A minibinder against a DUF3368 domain-containing protein

The binder covers a surface made of the target's N-terminal segment, neighbouring strands and loops, and the edges of several helices, where hydrophobic side chains lie among charged ones. The target is a DUF3368 domain-containing protein from Acidobacteriota, possibly one domain of a longer chain. The binder has 70 residues, arranged as an N-terminal loop and two helices. All structures and changes in binding here are predictions, not measurements.

Target sequence: MLRIAVVDASPLINLTHLGLARELALFFDIVYVPRAVQRELNEKERFRYRLNKLYKTGFFARCAVGDATNLQLLLVDPKIHEGEAEALIQGQELRAPFFIGDEEKARVIAERMGTKPVGTARLLARLHLEGRAPEPWSLIRKLRRDRNFRVSDDIVQQAIDMAAEPI

Starting binder: MSLLGLSPRSRRVRRAARRLLREVAQMMEAADGGGPDPEANARLAELHEQVVEVMNRRLEEVEAEERREQ

Predicted complex (target, then binder):
């Protein structure tokens, strides 16, 4: 089966910060970057150059939301960020089986929509098992220091414990 | 260690699928950039789904062929 993902801004920013965003090609055939996520990354000038290089790899592609009504309905919930909502709606429109995101509410919505949520910690643990990244906890501590990564220790450890299972 | 179990034939099909899906995504970006057009976006989403379906069928065929060769 094709491994199609849509990505939220936070995990893409964090993986780019670690120099590991290109390694997602190990798990996915294509990763779609929604418009709100594109805007958020472009506003951070230091990531604009890196993002352009990611598009040149062929594994990352821009996408636009076609269903504005369902997007607005999802955004009625103030706990849902615009980038998360666009990724969730775009995932439905593109039949993407994966949502790359860390926020609990968005992950629950993804599961209800039939989309498999995949978090940053799970991706780092998988990359480590494949010999592509350092030990996951060292990377998580770096993200907490540099990027204010807020995922709890319990969630991180659960992702690491599940890492032997394919994504 | 693990190579994710992808054969050279499977990888070739996946590269072709990615190229086609990128082309559809570029068309969706261009249509949206010219102003909202829900009908055009719906047609492009249908095209994307058709590409996914065709390429998934091809992956299944490749996997079945490889099983028979073992």
């Amino acid at each position: 089966m094709l491994r199609i993902a849509v990505v939220d801004a936070s995990p893409l920013i964090n993986l780019t910060h670690l120099g590991l965003a290109r390694e997602l090609a190990l798990f996915f055939d294509i990763v779609y970057v929604p418009r709100a996520v594109q805007r958020e990354l472009n506003e951070k000038e230091r990531f604009r150059y890196r993002l352009n290089k990611l598009y040149k790899t062929g594994f990352f592609a821009r996408c636009a939301v076609g269903d504005a009504t369902n997007l607005q309905l999802l955004l009625v919930d103030p706990k849902i960020h615009e980038g998360e909502a666009e990724a969730l709606i775009q995932g439905q429109e593109l039949r993407a089986p994966f949502f790359i995101g860390d926020e609990e509410k968005a992950r629950v919505i993804a599961e209800r929509m039939g989309t498999k949520p995949v978090g940053t910690a799970r991706l780092l643990a998988r990359l480590h098992l494949e010999g592509r990244a350092p030990e996951p906890w060292s990377l998580i501590r770096k993200l907490r220091r540099d990027r204010n990564f807020r995922v709890s220790d319990d969630i991180v450890q659960q992702a690491i414990d599940m890492a032997a299972e394919p994504i | 260690m693990s190579l994710l179990g992808l054969s050279p034939r499977s990888r070739r099909v996946r590269r072709a699928a990615r190229r086609l899906l990128r082309e559809v995504a570029q068309m969706m970006e261009a249509a949206d950039g010219g102003g909202p057009d829900p009908e055009a976006n719906a047609r492009l989403a249908e095209l994307h789904e058709q590409v996914v379906e065709v390429m998934n069928r091809r992956l299944e065929e490749v996997e079945a062929e490889e099983r028979r060769e073992q």

Each round makes changes to the running best. The residues changed are always the binder's, and the partners they touch are always the target's.

Round 1. The changes are arginine 22 to leucine, asparagine 41 to methionine and histidine 48 to leucine. On the first helix, Arg22 hydrogen-bonds to the backbone of Tyr55 and Phe60. On the second, Asn41 grazes Val65 and Gly66, while His48 packs and hydrogen-bonds with Tyr32 and Leu94. Predicted affinity afterwards: sharply reduced. No reliable pose emerges. Leucine cannot make either set of hydrogen bonds, which may explain the loss.

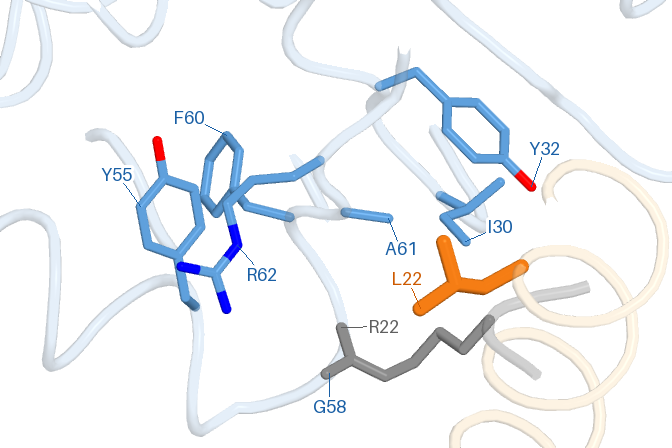
Arginine 22 to leucine near target Tyr55, Gly58 and Phe60, with the old side chain gray, the new one orange and target residues blue. In every panel, a dashed line is a polar contact in that particular model; the text counts only contacts that most of the models share.

Round 2. Arginine 18 goes to leucine and leucine 59 to arginine. Arg18, on the first helix, lies against Asp29, Ile30 and Phe59; Leu59, on the second, covers Met1 and Leu2. The variant is predicted to be much less able to bind. Leu18 loses Phe59, and Arg59 hydrogen-bonds to the Met1 backbone but leaves Leu2. Poorer cover of these hydrophobic residues is a plausible cause.

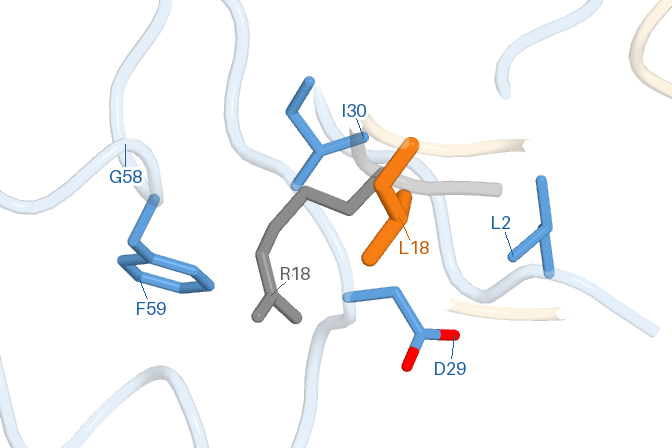
Arginine 18 to leucine beside target Asp29, Ile30 and Phe59.

Round 3. This round takes leucine 6 to lysine, arginine 14 to tyrosine and arginine 18 to glutamine. Leu6, in the loop, brushes Arg3; Arg14, on the first helix, forms a salt bridge with Asp29; Arg18 reaches Ile30 and Phe59. My read on the prediction: probably a large loss in affinity. Lys6 finds no steady partner, Tyr14 packs without the salt bridge, and Gln18 only hydrogen-bonds to the Asp29 backbone. Removing two positive charges beside that aspartate is probably costly.

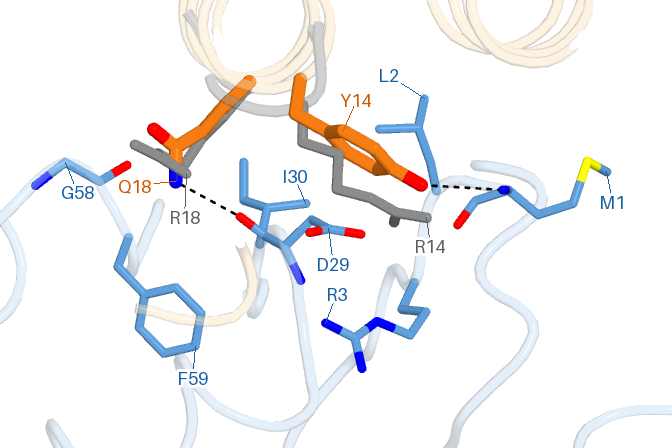
Arginine 14 to tyrosine and arginine 18 to glutamine around target Leu2, Asp29 and Ile30.

Round 4. The change is glutamate 49 to serine, on the second helix, where Glu49 forms a salt bridge with Arg95. Computed affinity: improved, and this becomes the running best. Ser49 still touches Arg95 and hydrogen-bonds to the Glu93 backbone. A small neutral residue may fit better than an acid so near the target's Glu93, even at the price of a salt bridge.

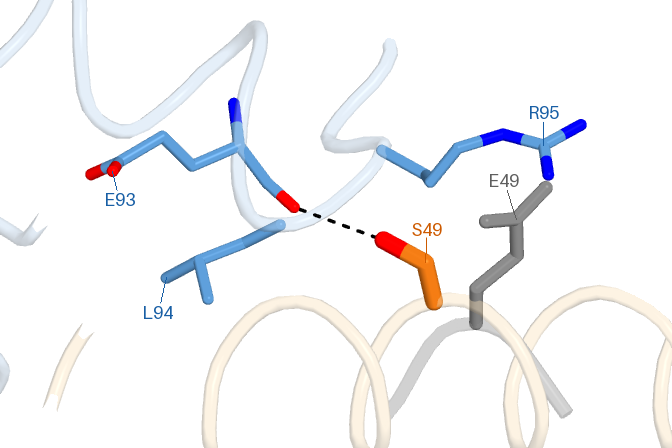
Glutamate 49 to serine beside target Glu93, Leu94 and Arg95.

Round 5. The first helix receives arginine 18 to tryptophan, arginine 22 to histidine and aspartate 32 to glutamate. Arg18 touches Ile30 and Phe59, Arg22 touches Gly58, and Asp32 pairs with Arg35. The variant is expected to bind less well. Trp18 trades Phe59 for Gly58, His22 makes only glancing contact, and Glu32 lacks the salt bridge. Any of these could contribute.

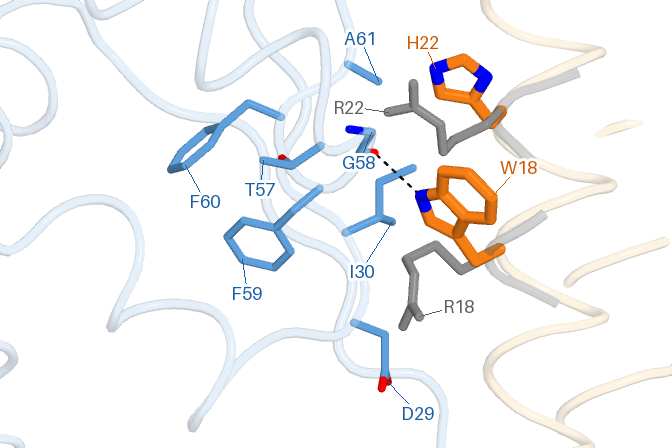
Arginine 18 to tryptophan and arginine 22 to histidine near target Ile30, Gly58 and Phe59.

Round 6. The changes are leucine 4 to glutamate, leucine 21 to methionine and aspartate 32 to alanine. Leu4, in the loop, now only skims Glu130. On the first helix, Leu21 packs against Ile4 and Asp32 pairs with Arg35. I read the model as a probable gain in affinity, and all three are carried forward. Glu4 forms a salt bridge with Arg132, flexible Met21 spans Leu2, Ile4 and Ile30, and Ala32 gives up the charge pair. The binder's Leu3 also settles against Arg3, Leu26 and Phe27. A fuller hydrophobic patch and an anchored loop may share the credit.

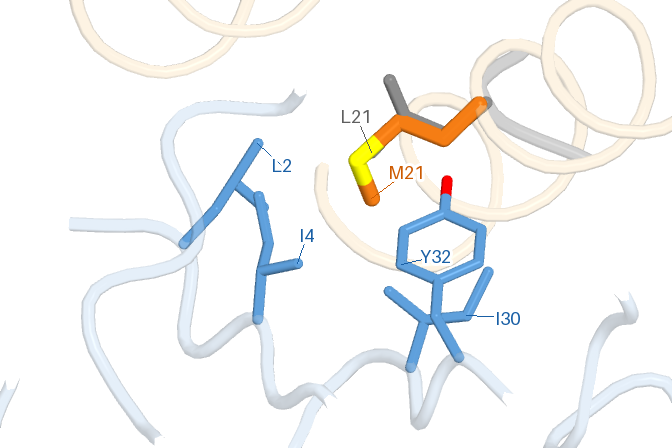
Leucine 21 to methionine among target Leu2, Ile4, Ile30 and Tyr32.

Round 7. Asparagine 41 goes to serine, at a spot where the second helix rests on Gly66. Predicted affinity: essentially unchanged, so the running best stays. Ser41 scarcely reaches Gly66, suggesting that this contact matters little.

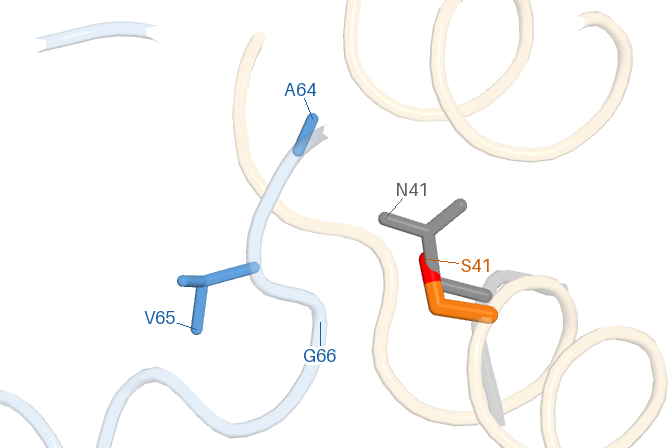
Asparagine 41 to serine near target Ala64, Val65 and Gly66.

Round 8. The change is glutamate 29 to tryptophan. From the first helix, Glu29 pairs with Arg35, hydrogen-bonds to Gln38 and lies against Arg62 and Cys63. The variant is predicted to bind about as well, and is not kept. Trp29 packs against all four, so its broad ring may make up for the lost polar bonds.

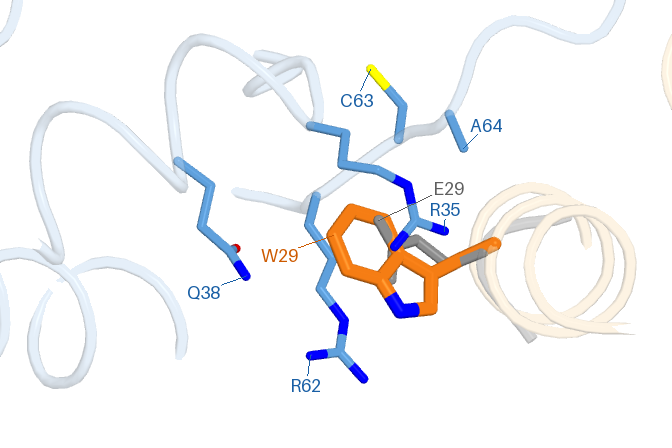
Glutamate 29 to tryptophan among target Arg35, Gln38, Arg62 and Cys63.

Round 9. Arginine 22 goes to leucine and glutamate 53 to lysine. Arg22 hydrogen-bonds to the Gly58 backbone; Glu53, on the second helix, has no steady partner. My read on the computation: probably no real difference, and neither is kept. Leu22 packs on Ile30, Gly58 and Ala61, while Lys53 lies against the like-charged Arg95. Leucine is tolerated here, which points to position 41 or 48 as the trouble in round 1.

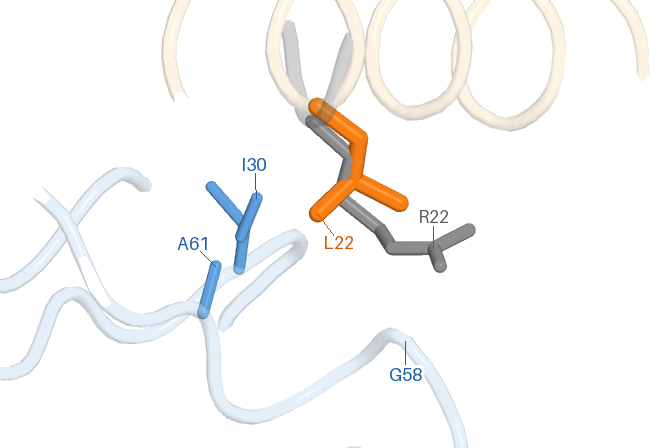
Arginine 22 to leucine beside target Ile30, Gly58 and Ala61.

Round 10. The changes are methionine 1 to tyrosine and alanine 17 to lysine. Met1, at the loop's tip, grazes Leu26, Phe27, Pro166 and Ile167; Ala17, on the first helix, sits against Leu2. Modelled affinity: greatly reduced. Tyr1 has no steady contact. Lys17 gains a salt bridge with Asp29, but the pose shifts and the binder's Leu3 loses contacts. Lysine may be too long for this spot.

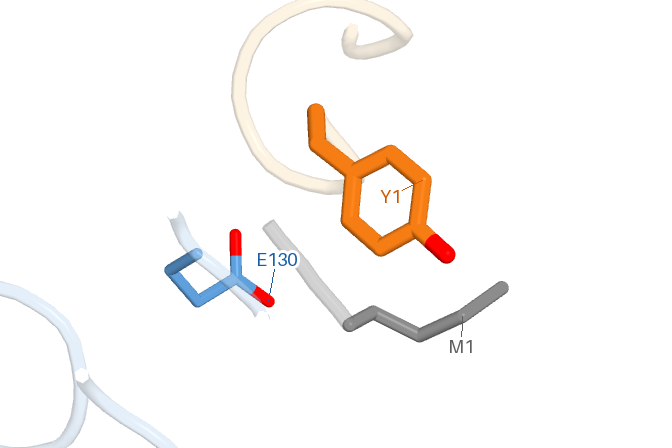
Methionine 1 to tyrosine near target Glu130, with the two designs overlaid.

Round 11. Alanine 17 goes to lysine and serine 49 to glutamate. Ala17 touches Leu2, and Ser49 touches Arg95. The variant is predicted to be far less able to bind, and has no dependable pose. Restoring Glu49 undoes an earlier gain, but Lys17 is common to this loss and the previous one, strengthening the suspicion of crowding.

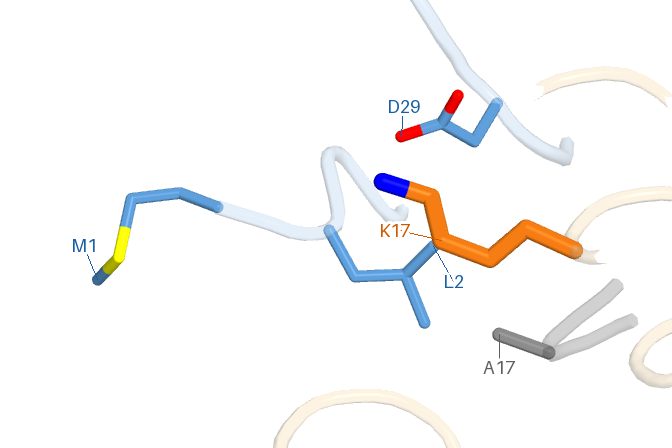
Alanine 17 to lysine near target Met1, Leu2 and Asp29.

Round 12. This round takes arginine 14 to histidine and histidine 48 to tyrosine. Arg14 bonds to Asp29 and the Met1 backbone, and His48 to Tyr32 and the Leu94 backbone. I read the prediction as a probable steep loss in affinity. The model cannot place the binder with confidence. His14 is shorter and mostly neutral, and Tyr48 may be too bulky; either could be responsible.

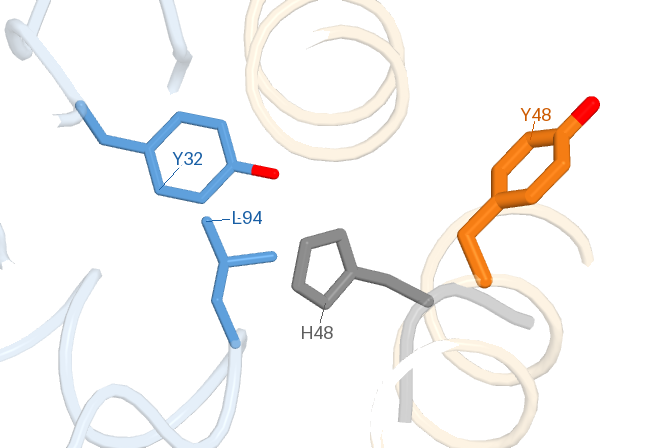
Histidine 48 to tyrosine beside target Tyr32 and Leu94, with the variant laid onto the earlier pose.

Round 13. The changes are arginine 14 to lysine and asparagine 56 to glutamate. Arg14 engages Met1 and Asp29; Asn56, on the second helix, packs on Met1 and Leu2 and hydrogen-bonds to the Leu2 backbone. Expected affinity: reduced. Both replacements keep these interactions, and there are only minor shifts elsewhere, so the contacts do not explain the loss.

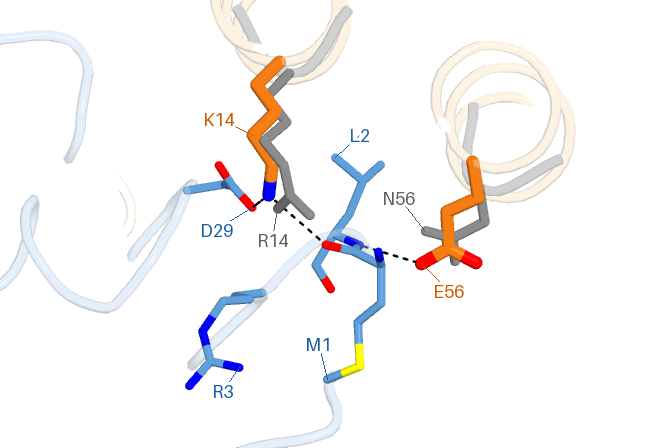
Arginine 14 to lysine and asparagine 56 to glutamate around target Met1, Leu2 and Asp29.

Round 14. Methionine 21 goes to glutamine, alanine 45 to phenylalanine and leucine 59 to isoleucine. Met21 covers Leu2, Ile4 and Ile30; on the second helix, Ala45 skims Glu93 and Leu59 touches Leu2. The variant is predicted to bind far less well. Gln21 loses Ile30, Phe45 reaches Gly66 and Glu93, and Ile59 keeps Leu2. The binder's His48 stops packing on Tyr32. A polar amide in the hydrophobic patch, or a ring that displaces the second helix, could account for this.

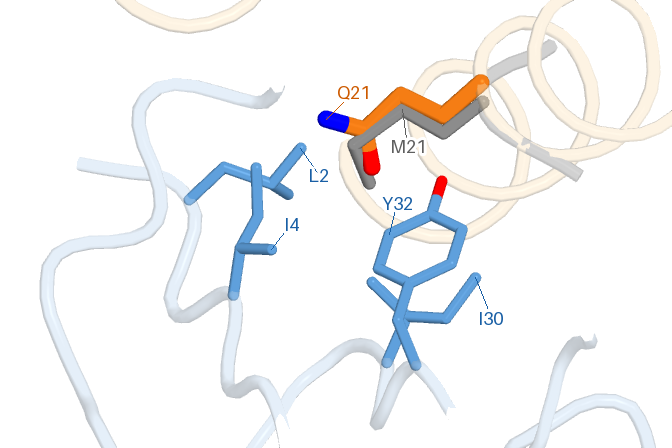
Methionine 21 to glutamine among target Leu2, Ile4, Ile30 and Tyr32.

Round 15. The changes are methionine 1 to phenylalanine and alanine 25 to proline. Met1 makes only light contacts, and Ala25, within the first helix, rests on Tyr32. My read on the model: probably a loss in affinity. Phe1 packs on Arg3 and Pro166, and Pro25 adds Cys63, but the binder's Glu29 loses Gln38 and Cys63. Proline interrupts helical hydrogen bonding and may distort this stretch.

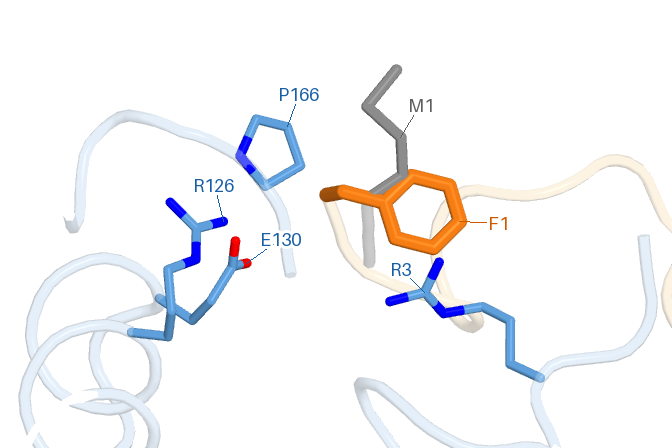
Methionine 1 to phenylalanine near target Arg3, Glu130 and Pro166.

Round 16. Glycine 33 goes to aspartate and alanine 45 to leucine. Gly33, on the first helix, hardly reaches Arg35, and Ala45 hardly reaches Glu93. Predicted affinity: improved, and both enter the running best. Asp33 forms a salt bridge with Arg35, and Leu45 packs on Glu93. Each seems to close a gap, though their contributions cannot be separated.

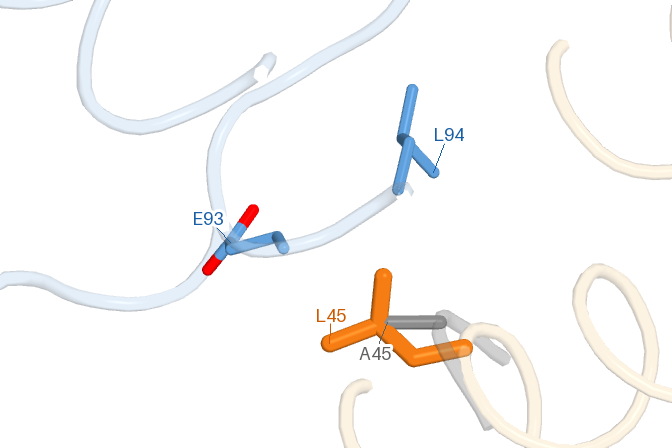
Alanine 45 to leucine beside target Glu93 and Leu94.

Round 17. The change is serine 2 to threonine, in the loop, where Ser2 touches Leu26. The variant is expected to be about as able to bind, and the running best stays. Thr2 also touches Glu130, a contact that apparently adds little.

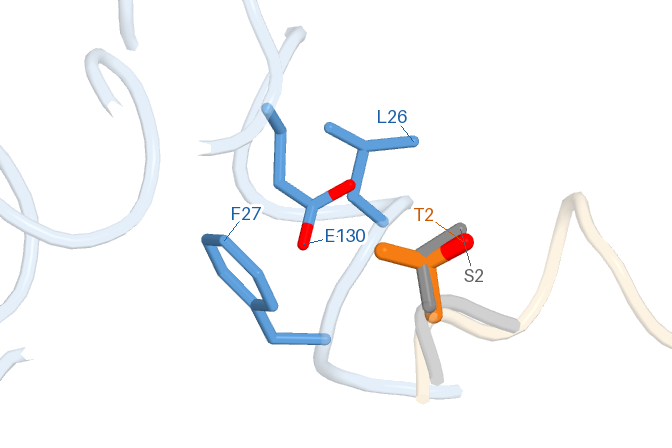
Serine 2 to threonine near target Leu26, Phe27 and Glu130.

Round 18. Alanine 30 goes to glutamate, at a first-helix position without a steady partner. I read the prediction as no real difference, and the change is not kept. Glu30 finds no partner either, probably because it lies clear of the target.

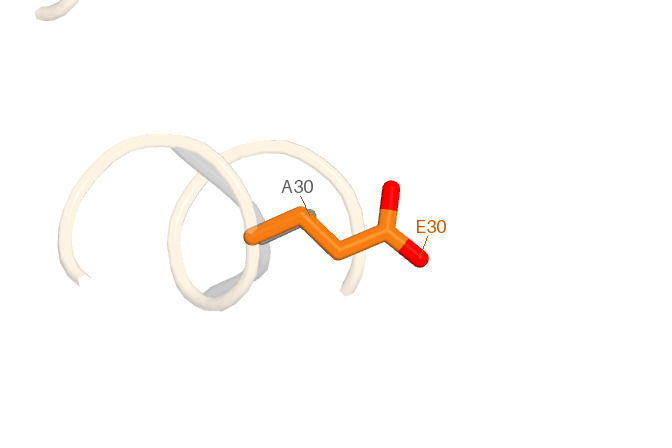
Alanine 30 to glutamate, with no target residue close enough to be drawn.

The best design overall comes from round 16 and carries Glu4, Met21, Ala32, Asp33, Leu45 and Ser49. Its interface is modelled with confidence, and it is predicted to bind far better than the starting design.

Final binder: MSLEGLSPRSRRVRRAARRLMREVAQMMEAAADGGPDPEANARLLELHSQVVEVMNRRLEEVEAEERREQ

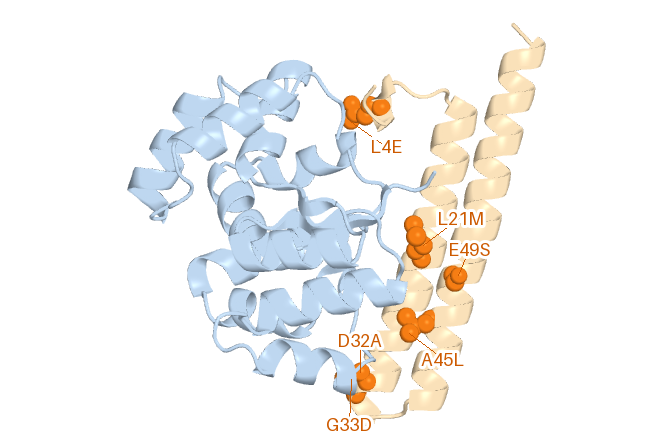
The final complex, with the target pale blue, the binder pale orange and side chains that differ from the start as orange spheres.

The predictions favor hydrophobic cover of the target's Leu2, Ile4 and Ile30, supplied by the binder's Met21, Val52, Leu59 and a small Ala17. Around this core they favor binder Arg14 and Arg18 beside target Asp29, His48 against target Tyr32 and Leu94, and Asn56 at the target's Leu2 backbone. Binder Leu3 lies along target Leu26 and Phe27, and acids at binder positions 4 and 33 meet target Arg132 and Arg35. Near target Glu93, the preferred binder residues are leucine at 45 and serine at 49. Binder positions 2, 22, 29, 30 and 41 tolerate some substitution.

The predictions argue against glutamate at binder position 49, lysine at 17, a polar residue at 21, proline at 25, and replacing the binder's Arg14, Arg18 or His48. Only the first was tested in isolation, so the rest are inferences from combined changes.